# Side-chain changes in a minibinder against a Thermus scotoductus winged helix-turn-helix domain

The binder covers a mostly helical surface on a winged helix-turn-helix domain-containing protein from Thermus scotoductus. A hydrophobic patch of tryptophan, tyrosine, leucine and valine is bordered there by lysines, glutamates and asparagines.

Target sequence: ARLRRGEVRPRRVEVGEVVLEVEARRVLKGSLPIGLTAKEYQVLELLVLNRGRVFSKDEILERIWGPGYEGESNLVEVYVKNLRKKLGEEVIETIRGLGYRVPG

Starting binder, 75 residues: GFISEEEFEKIFEGYAEQDVKEQIDTPEEKLTDGILRIIVEDLADSNGALLSSEKISEYAKILKEKWIKYKKENQ

Predicted structure:
């Protein structure tokens, strides 16, 4: 059978109560839409779509803000804290000495 | 389309109120002027607000002041 009948609907990824609707770039906690800035969404999306993988602060900084973002070592920590407060403390794990991960 | 600065100001006030609570445990020295500007830029871009560099700096200063005040009142 062709995959067209079973075509993937717009991608939804669920992590606990958090739902990421990828094509719509929308995030819900339970049924409640949660407003994220563009960079907050991009950080979350990176981790969710690669759940299980540990990303260092430098990797996140480069992927989301690009190369040449020198001297901004605390930026990622600020954004991860914002995401945790908006979505729940368990949504993103800190892996001490290595970085951050969305549990797989 | 783009939103007016008046519309952005309302969005900023709502964001700042929530952000100060989210960052209450962050040491003051980690929320540098540069990081606060980046946050304001991100918020403006996310909402289609065209802000001058001077206005971004003004909002970043306001955000820092709100954060310092909130920490003093809640710690």
């Amino acid at each position: 059978a062709r995959l067209r009948r079973g075509e993937v609907r717009p991608r939804r990824v669920e992590v606990g109560e958090v739902v990421l609707e990828v094509e719509a770039r929308r995030v819900l906690k339970g049924s409640l839409p949660i407003g994220l800035t563009a960079k907050e969404y991009q950080v979350l999306e990176l981790l969710v779509l690669n759940r299980g993988r540990v990303f260092s602060k430098d990797e996140i900084l480069e992927r989301i803000w690009g190369p040449g973002y020198e001297g901004e070592s605390n930026l990622v920590e600020v954004y991860v804290k914002n995401l945790r407060k908006k979505l729940g403390e368990e949504v993103i794990e800190t892996i001490r000495g290595l970085g951050y991960r969305v549990p797989g | 389309g783009f939103i007016s600065e008046e519309e952005f100001e309302k969005i900023f006030e709502g964001y700042a109120e929530q952000d100060v609570k989210e960052q209450i445990d962050t040491p003051e020295e980690k929320l540098t002027d540069g990081i606060l500007r980046i946050i304001v830029e991100d918020l403006a871009d996310s909402n289609g607000a065209l802000l001058s560099s001077e206005k971004i700096s003004e909002y970043a200063k306001i955000l820092k002041e709100k954060w310092i005040k909130y920490k003093k009142e809640n710690q």

The binder's helix 1 lies against target Lys81, Asn82 and Lys85, and the following loop passes over Asn74, Glu77 and Val78. Helix 2 crosses target Trp65, Tyr69, Leu75 and Tyr79 and reaches Thr37, Ala38 and Lys39.

All structures and binding outcomes here come from computational prediction, with nothing measured at the bench. Each variant is built on and compared with the reference, the best design up to that point, and every change is in the binder.

## 1. D19Q

D19Q gives a far better predicted binder and becomes the reference. In helix 1, both Asp19 and Gln19 hydrogen-bond to target Asn82, so the contacts alone do not explain the gain. Glutamine is longer, uncharged and more favorable in a helix, any of which might contribute.

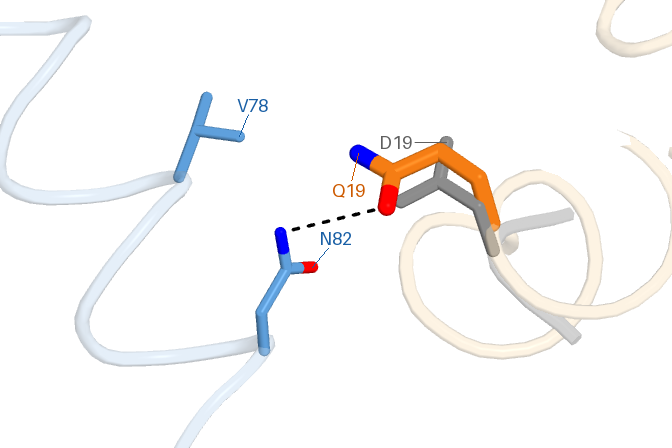
D19Q near target Val78 and Asn82, with the old side chain in gray, the new one in orange and target residues in blue. Throughout, dashed lines are the polar contacts of just the one model drawn; only those that persist from model to model count as bonds in the text.

## 2. Q23L + L43T

With Q23L + L43T, computed binding goes down sharply. Gln23 in helix 1 hydrogen-bonds to target Asn82 and the Val78 backbone and packs against Val78 and Lys81; leucine retains only the Val78 packing. Position 43 in helix 2 grazes target Thr37 either way. Binder Thr26, Leu31 and Ile39 also lose contacts. Removing the polar group at 23 is the likelier cause, although the two changes are not separated.

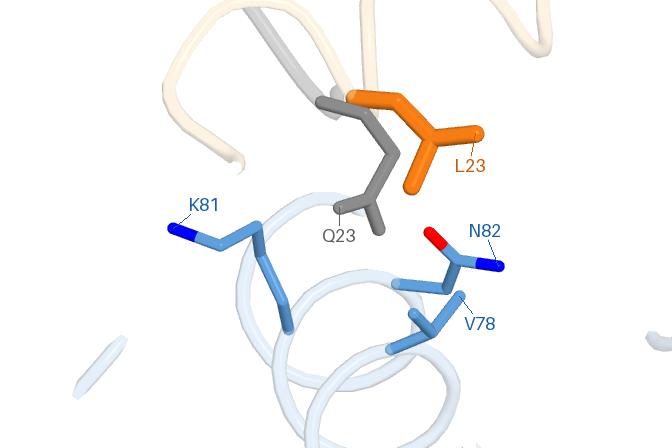
Q23L beside target Val78, Lys81 and Asn82.

## 3. T26M

T26M is level with the reference by the score and is not kept. The loop's Thr26 hydrogen-bonds to target Lys81, whereas methionine only brushes Glu77 and Val78. Binder Lys30 and Ile39 gain contacts with target Asn74 and Leu75, while packing on Val78 and Tyr79 is reduced. The Lys81 hydrogen bond appears dispensable, or these shifts offset its loss.

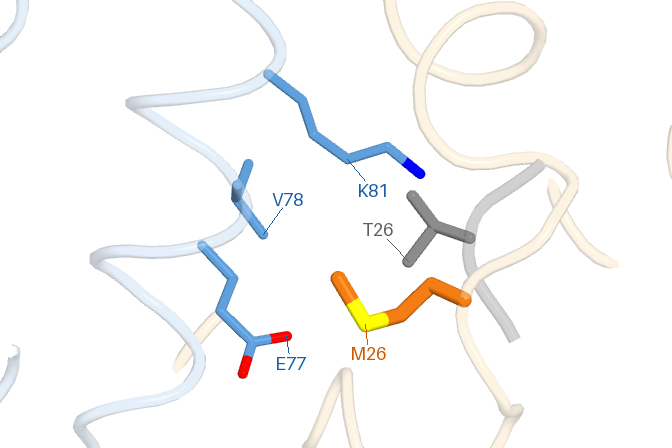
T26M with target Glu77, Val78 and Lys81.

## 4. Q19P + I39D

The variant Q19P + I39D underperforms badly in silico. The reference's Gln19 bonds to target Asn82 and its Ile39, in helix 2, packs on Tyr79, but the variant cannot be placed reliably, so its contacts are unknown. Proline disrupts helical backbone bonding, and aspartate brings a charge to a hydrophobic contact. Either could be responsible.

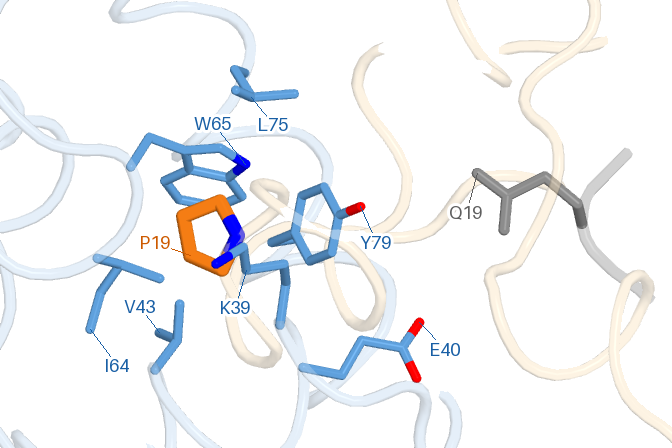
Q19P, with the variant laid onto the reference pose and target residues including Trp65, Leu75 and Tyr79 drawn.

## 5. L31F + S46L

L31F + S46L yields a much poorer predicted binder. At loop position 31, phenylalanine packs on target Val78 as leucine does. In helix 2, Ser46 touches target Thr37 and hydrogen-bonds to the Ala38 backbone; leucine has no hydroxyl and keeps only the Thr37 contact. That missing bond is a plausible cause, but the bulkier ring at 31 may share the blame.

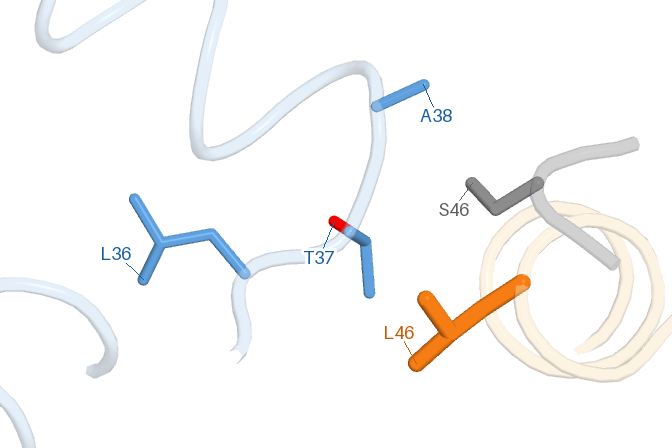
S46L next to target Leu36, Thr37 and Ala38.

## 6. T26D + I38V

The pair T26D + I38V is inferior by the score. Asp26 turns the hydrogen bond with target Lys81 into a salt bridge, and Val38 in helix 2 still meets Trp65, Tyr69 and Leu75. Binder Thr32 gains packing on target Glu72, but Gln23 and Leu31 lose contacts around Val78 and Lys81. The smaller valine may fill the hydrophobic patch less well, or the aspartate may unsettle the loop.

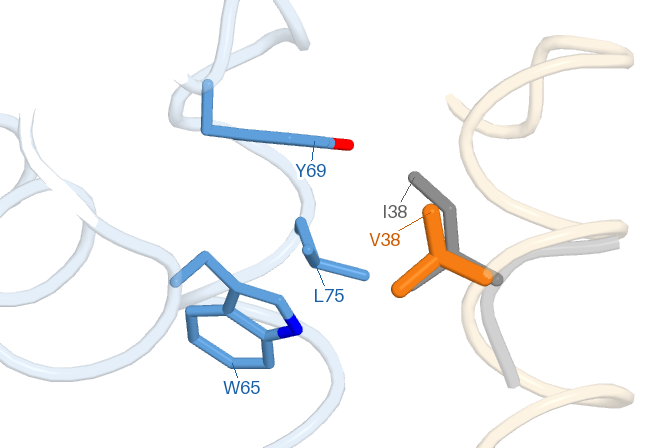
I38V against target Trp65, Tyr69 and Leu75.

## 7. Q19F + T26N

Computed binding goes down with Q19F + T26N. The hydrogen bonds to target Asn82 and Lys81 from these positions both disappear, and the new side chains make only glancing contact. Binder Glu22 and Ile39 pick up packing on target Asn82 and Leu75. Since T26M loses the Lys81 bond at no evident cost, suspicion falls on the large ring at 19, though asparagine could have its own effect.

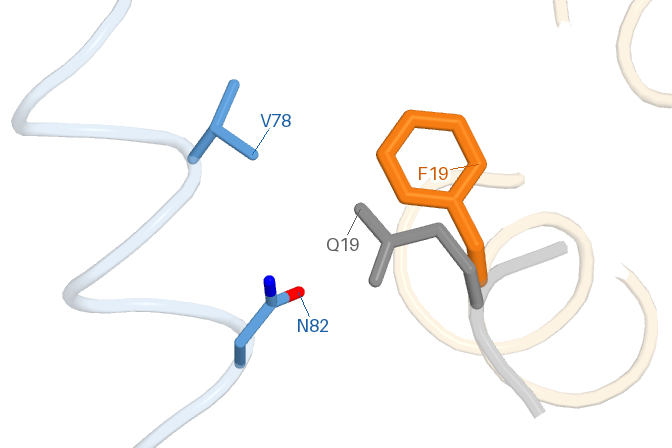
Q19F near target Val78 and Asn82.

## 8. I35Q + I38Y

I35Q + I38Y is far inferior by the score. In the reference, these helix 2 isoleucines together cover target Trp65, Tyr69, Asn74 and Leu75. The variant has no dependable pose from which to read contacts. A polar amide at 35 and a large ring at 38 probably suit this hydrophobic patch poorly, but their separate effects are unknown.

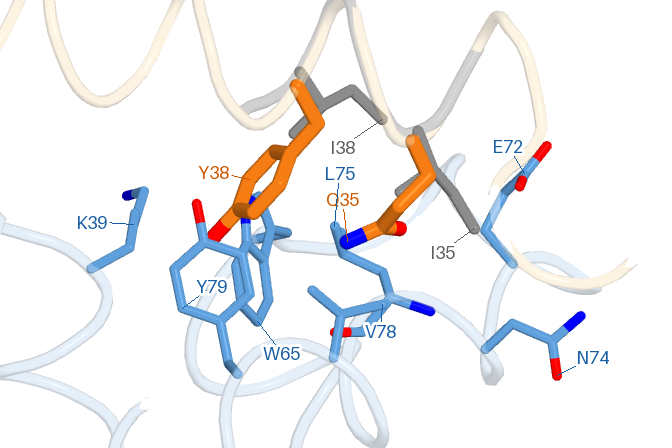
I35Q + I38Y laid onto the reference pose, with target residues including Trp65, Asn74, Leu75 and Tyr79.

## 9. E22I + G34K

E22I + G34K outperforms the reference in silico and replaces it. In helix 1, Glu22 packs on target Lys85 and Lys86, whereas isoleucine lies against Lys81, Asn82 and Lys85, presumably using the lysines' nonpolar stems. Gly34 in helix 2 has no stable target contact; lysine packs on Glu72 and forms a salt bridge with it. Binder Gln23 loses its Lys81 packing. Both changes could help, and neither can be credited alone.

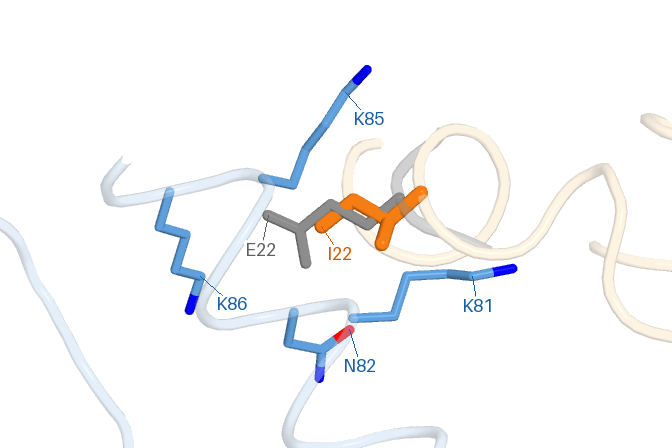
E22I among target Lys81, Asn82, Lys85 and Lys86.

## 10. Q18R + L31M

Computed binding is essentially unchanged by Q18R + L31M, so the reference stands. Position 18 in helix 1 only skims target Lys86 with either residue, and Met31 takes over leucine's packing on Val78. Binder Gln23 regains contact with target Lys81, while the Lys34 salt bridge to target Glu72 lapses, suggesting that this bridge is not essential.

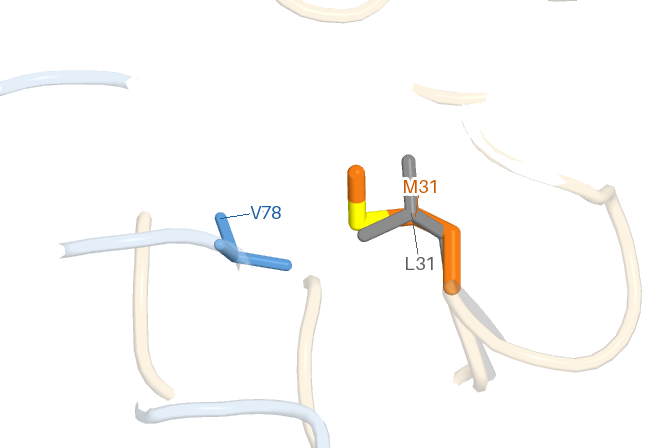
L31M against target Val78.

## 11. I22F

I22F is neither a better nor a poorer predicted binder, and isoleucine stays. The ring keeps contact with target Asn82 and Lys85 and trades Lys81 for Lys86, while binder Gln23 packs on Lys81 again. This lysine-rich edge seems to accept hydrophobic side chains of quite different shapes.

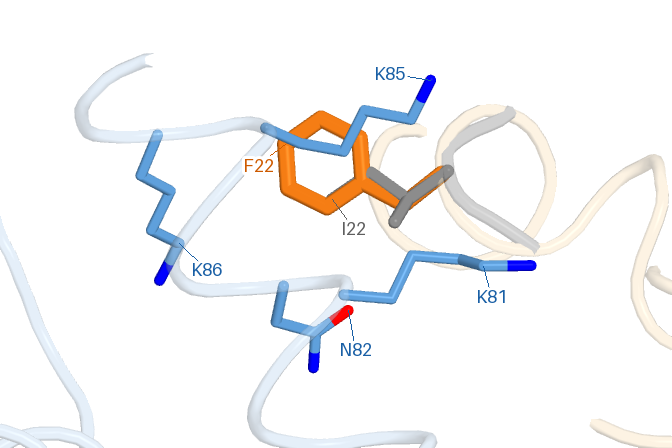
I22F with target Lys81, Asn82, Lys85 and Lys86.

## 12. K30L

K30L performs on a par with the reference in silico and is set aside. The loop's Lys30 packs on target Asn74 and forms a salt bridge with Glu77; leucine simply packs on both. Binder Gln23 also recovers its Lys81 contact. The charge pair apparently adds little, as is common when a salt bridge is exposed to water.

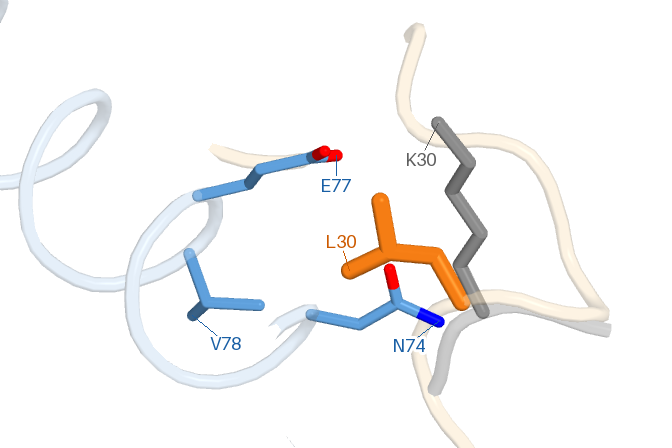
K30L beside target Asn74, Glu77 and Val78.

## 13. Y15Q

Y15Q leaves computed binding about where it was and is not adopted. Tyr15 in helix 1 makes only marginal contact with target Asn82, and glutamine makes no consistent contact. Binder Ile39 also loses its packing on target Tyr79. Position 15 seems too peripheral to contribute much directly.

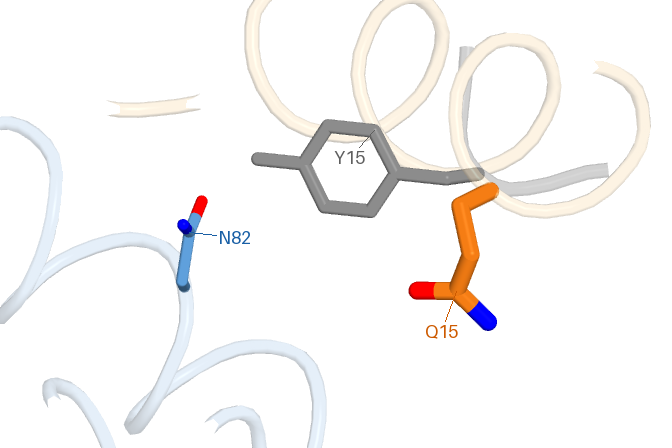
Y15Q near target Asn82.

## 14. Q19I + K30Q

By the score, Q19I + K30Q roughly ties with the reference, which is retained. Ile19 gives up the hydrogen bond to target Asn82 and scarcely reaches it. Gln30 keeps the Asn74 packing and replaces the Glu77 salt bridge with a hydrogen bond, while binder Ile22 shifts from target Asn82 toward Lys86. The earlier D19Q gain may therefore owe more to removing aspartate than to glutamine's hydrogen bond.

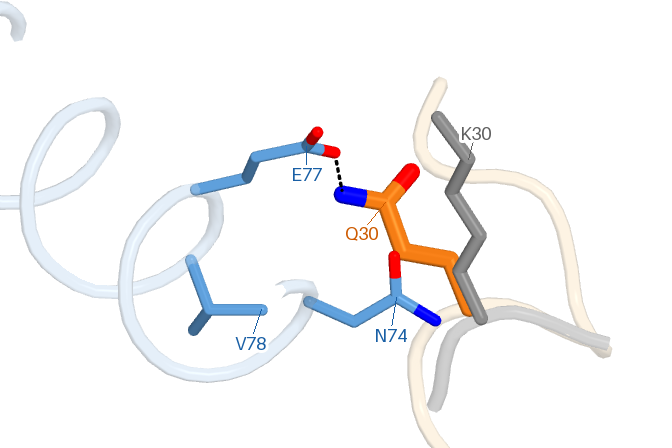
K30Q with target Asn74, Glu77 and Val78.

## 15. L31I + I35V

L31I + I35V makes no clear difference in silico and is not carried forward. Ile31 still packs on target Val78. The shorter Val35 keeps Leu75 but loses Asn74, which gains a backbone hydrogen bond with binder Lys30. Modest changes in shape appear tolerable here when both side chains stay aliphatic.

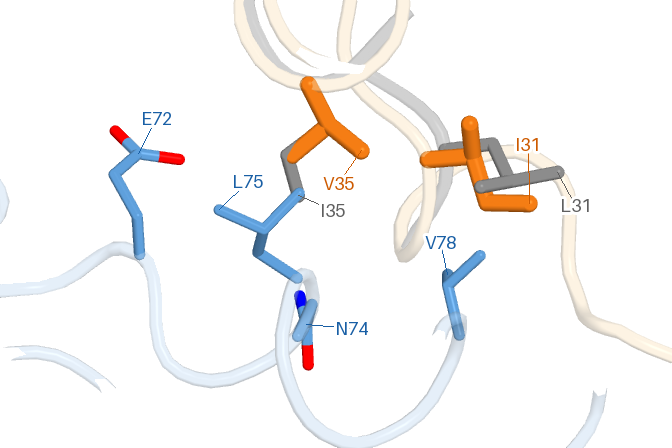
L31I + I35V over target Glu72, Asn74, Leu75 and Val78.

## 16. Q23E

Q23E is a comparable predicted binder, so glutamine remains. Glutamate exchanges the hydrogen bonds to target Asn82 and the Val78 backbone for a salt bridge with Lys81. Binder Lys30, Thr32 and Lys34 gain hydrogen bonds to target Asn74, Glu72 and Gly68, respectively, while the Lys34 salt bridge and some packing by binder Ile22 and Ile39 are lost. Together with Q23L, this suggests that position 23 benefits from a polar contact but can change partners.

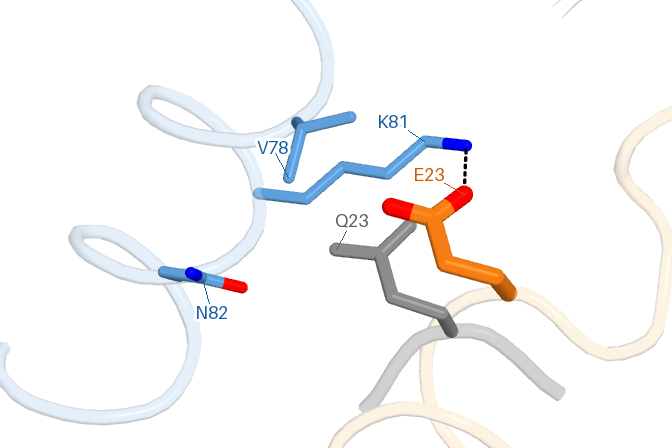
Q23E beside target Val78, Lys81 and Asn82.

## 17. Y15E

With Y15E, computed binding holds steady and the reference is unchanged. Tyrosine's faint contact with target Asn82 disappears, and glutamate finds no lasting partner despite the lysines on this side of the target. As with Y15Q, binder Ile39 comes off target Tyr79 without an evident penalty.

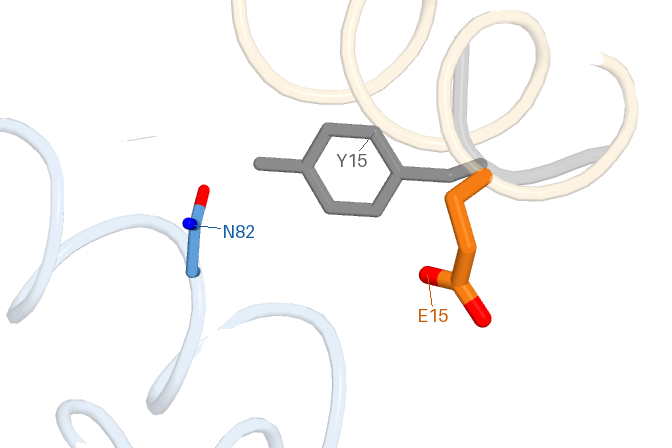
Y15E near target Asn82.

## 18. Y15R

Y15R matches the reference by the score and is not kept. In place of tyrosine's light touch on target Asn82, arginine puts a positive charge near Lys86, and binder Ile39 again loses its Tyr79 packing. Any repulsion seems minor, consistent with a peripheral position that accepts either charge.

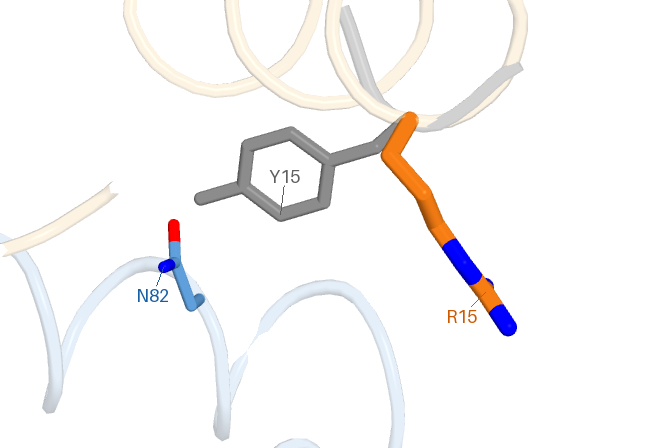
Y15R near target Asn82.

## The resulting design

The best design carries D19Q + E22I + G34K. It is a far better predicted binder than the starting design, and its interface is modelled with confidence.

Final sequence: GFISEEEFEKIFEGYAEQQVKIQIDTPEEKLTDKILRIIVEDLADSNGALLSSEKISEYAKILKEKWIKYKKENQ

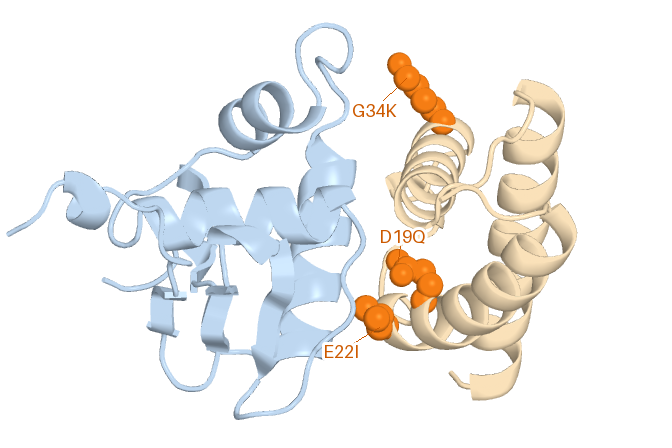
The whole final complex, with the target in pale blue, the binder in pale orange and the side chains changed by D19Q + E22I + G34K as orange spheres.

## What this target wants from a binder

The predictions favor aliphatic side chains over the target's hydrophobic patch: binder Leu31 on Val78, Ile35 and Ile38 across Leu75, Trp65 and Tyr69, and Ile39 near Tyr79. Conservative replacements pass at 31 and 35, while isoleucine remains the safest choice at 38. Beside the patch, binder Asp42 hydrogen-bonds to target Thr37, Tyr79 and the Lys39 backbone, and Ser46 to the Ala38 backbone. Both are worth preserving, although Asp42 is untested.

Along target Lys81, Asn82 and Lys85, the predictions favor glutamine over aspartate at binder position 19, with isoleucine also tolerated, and glutamine or glutamate at 23. A hydrophobic residue at 22 and lysine at 34, facing target Glu72, are favored as a combination. Binder positions 15, 18 and 30 are permissive, 26 accepts methionine, and no individual salt bridge appears indispensable.

The changes to avoid are proline or phenylalanine at 19, leucine at 23 or 46, and polar, charged or bulky aromatic residues over the hydrophobic patch. Each of these cautions rests on a variant with two changes, so it is an inference about the individual position.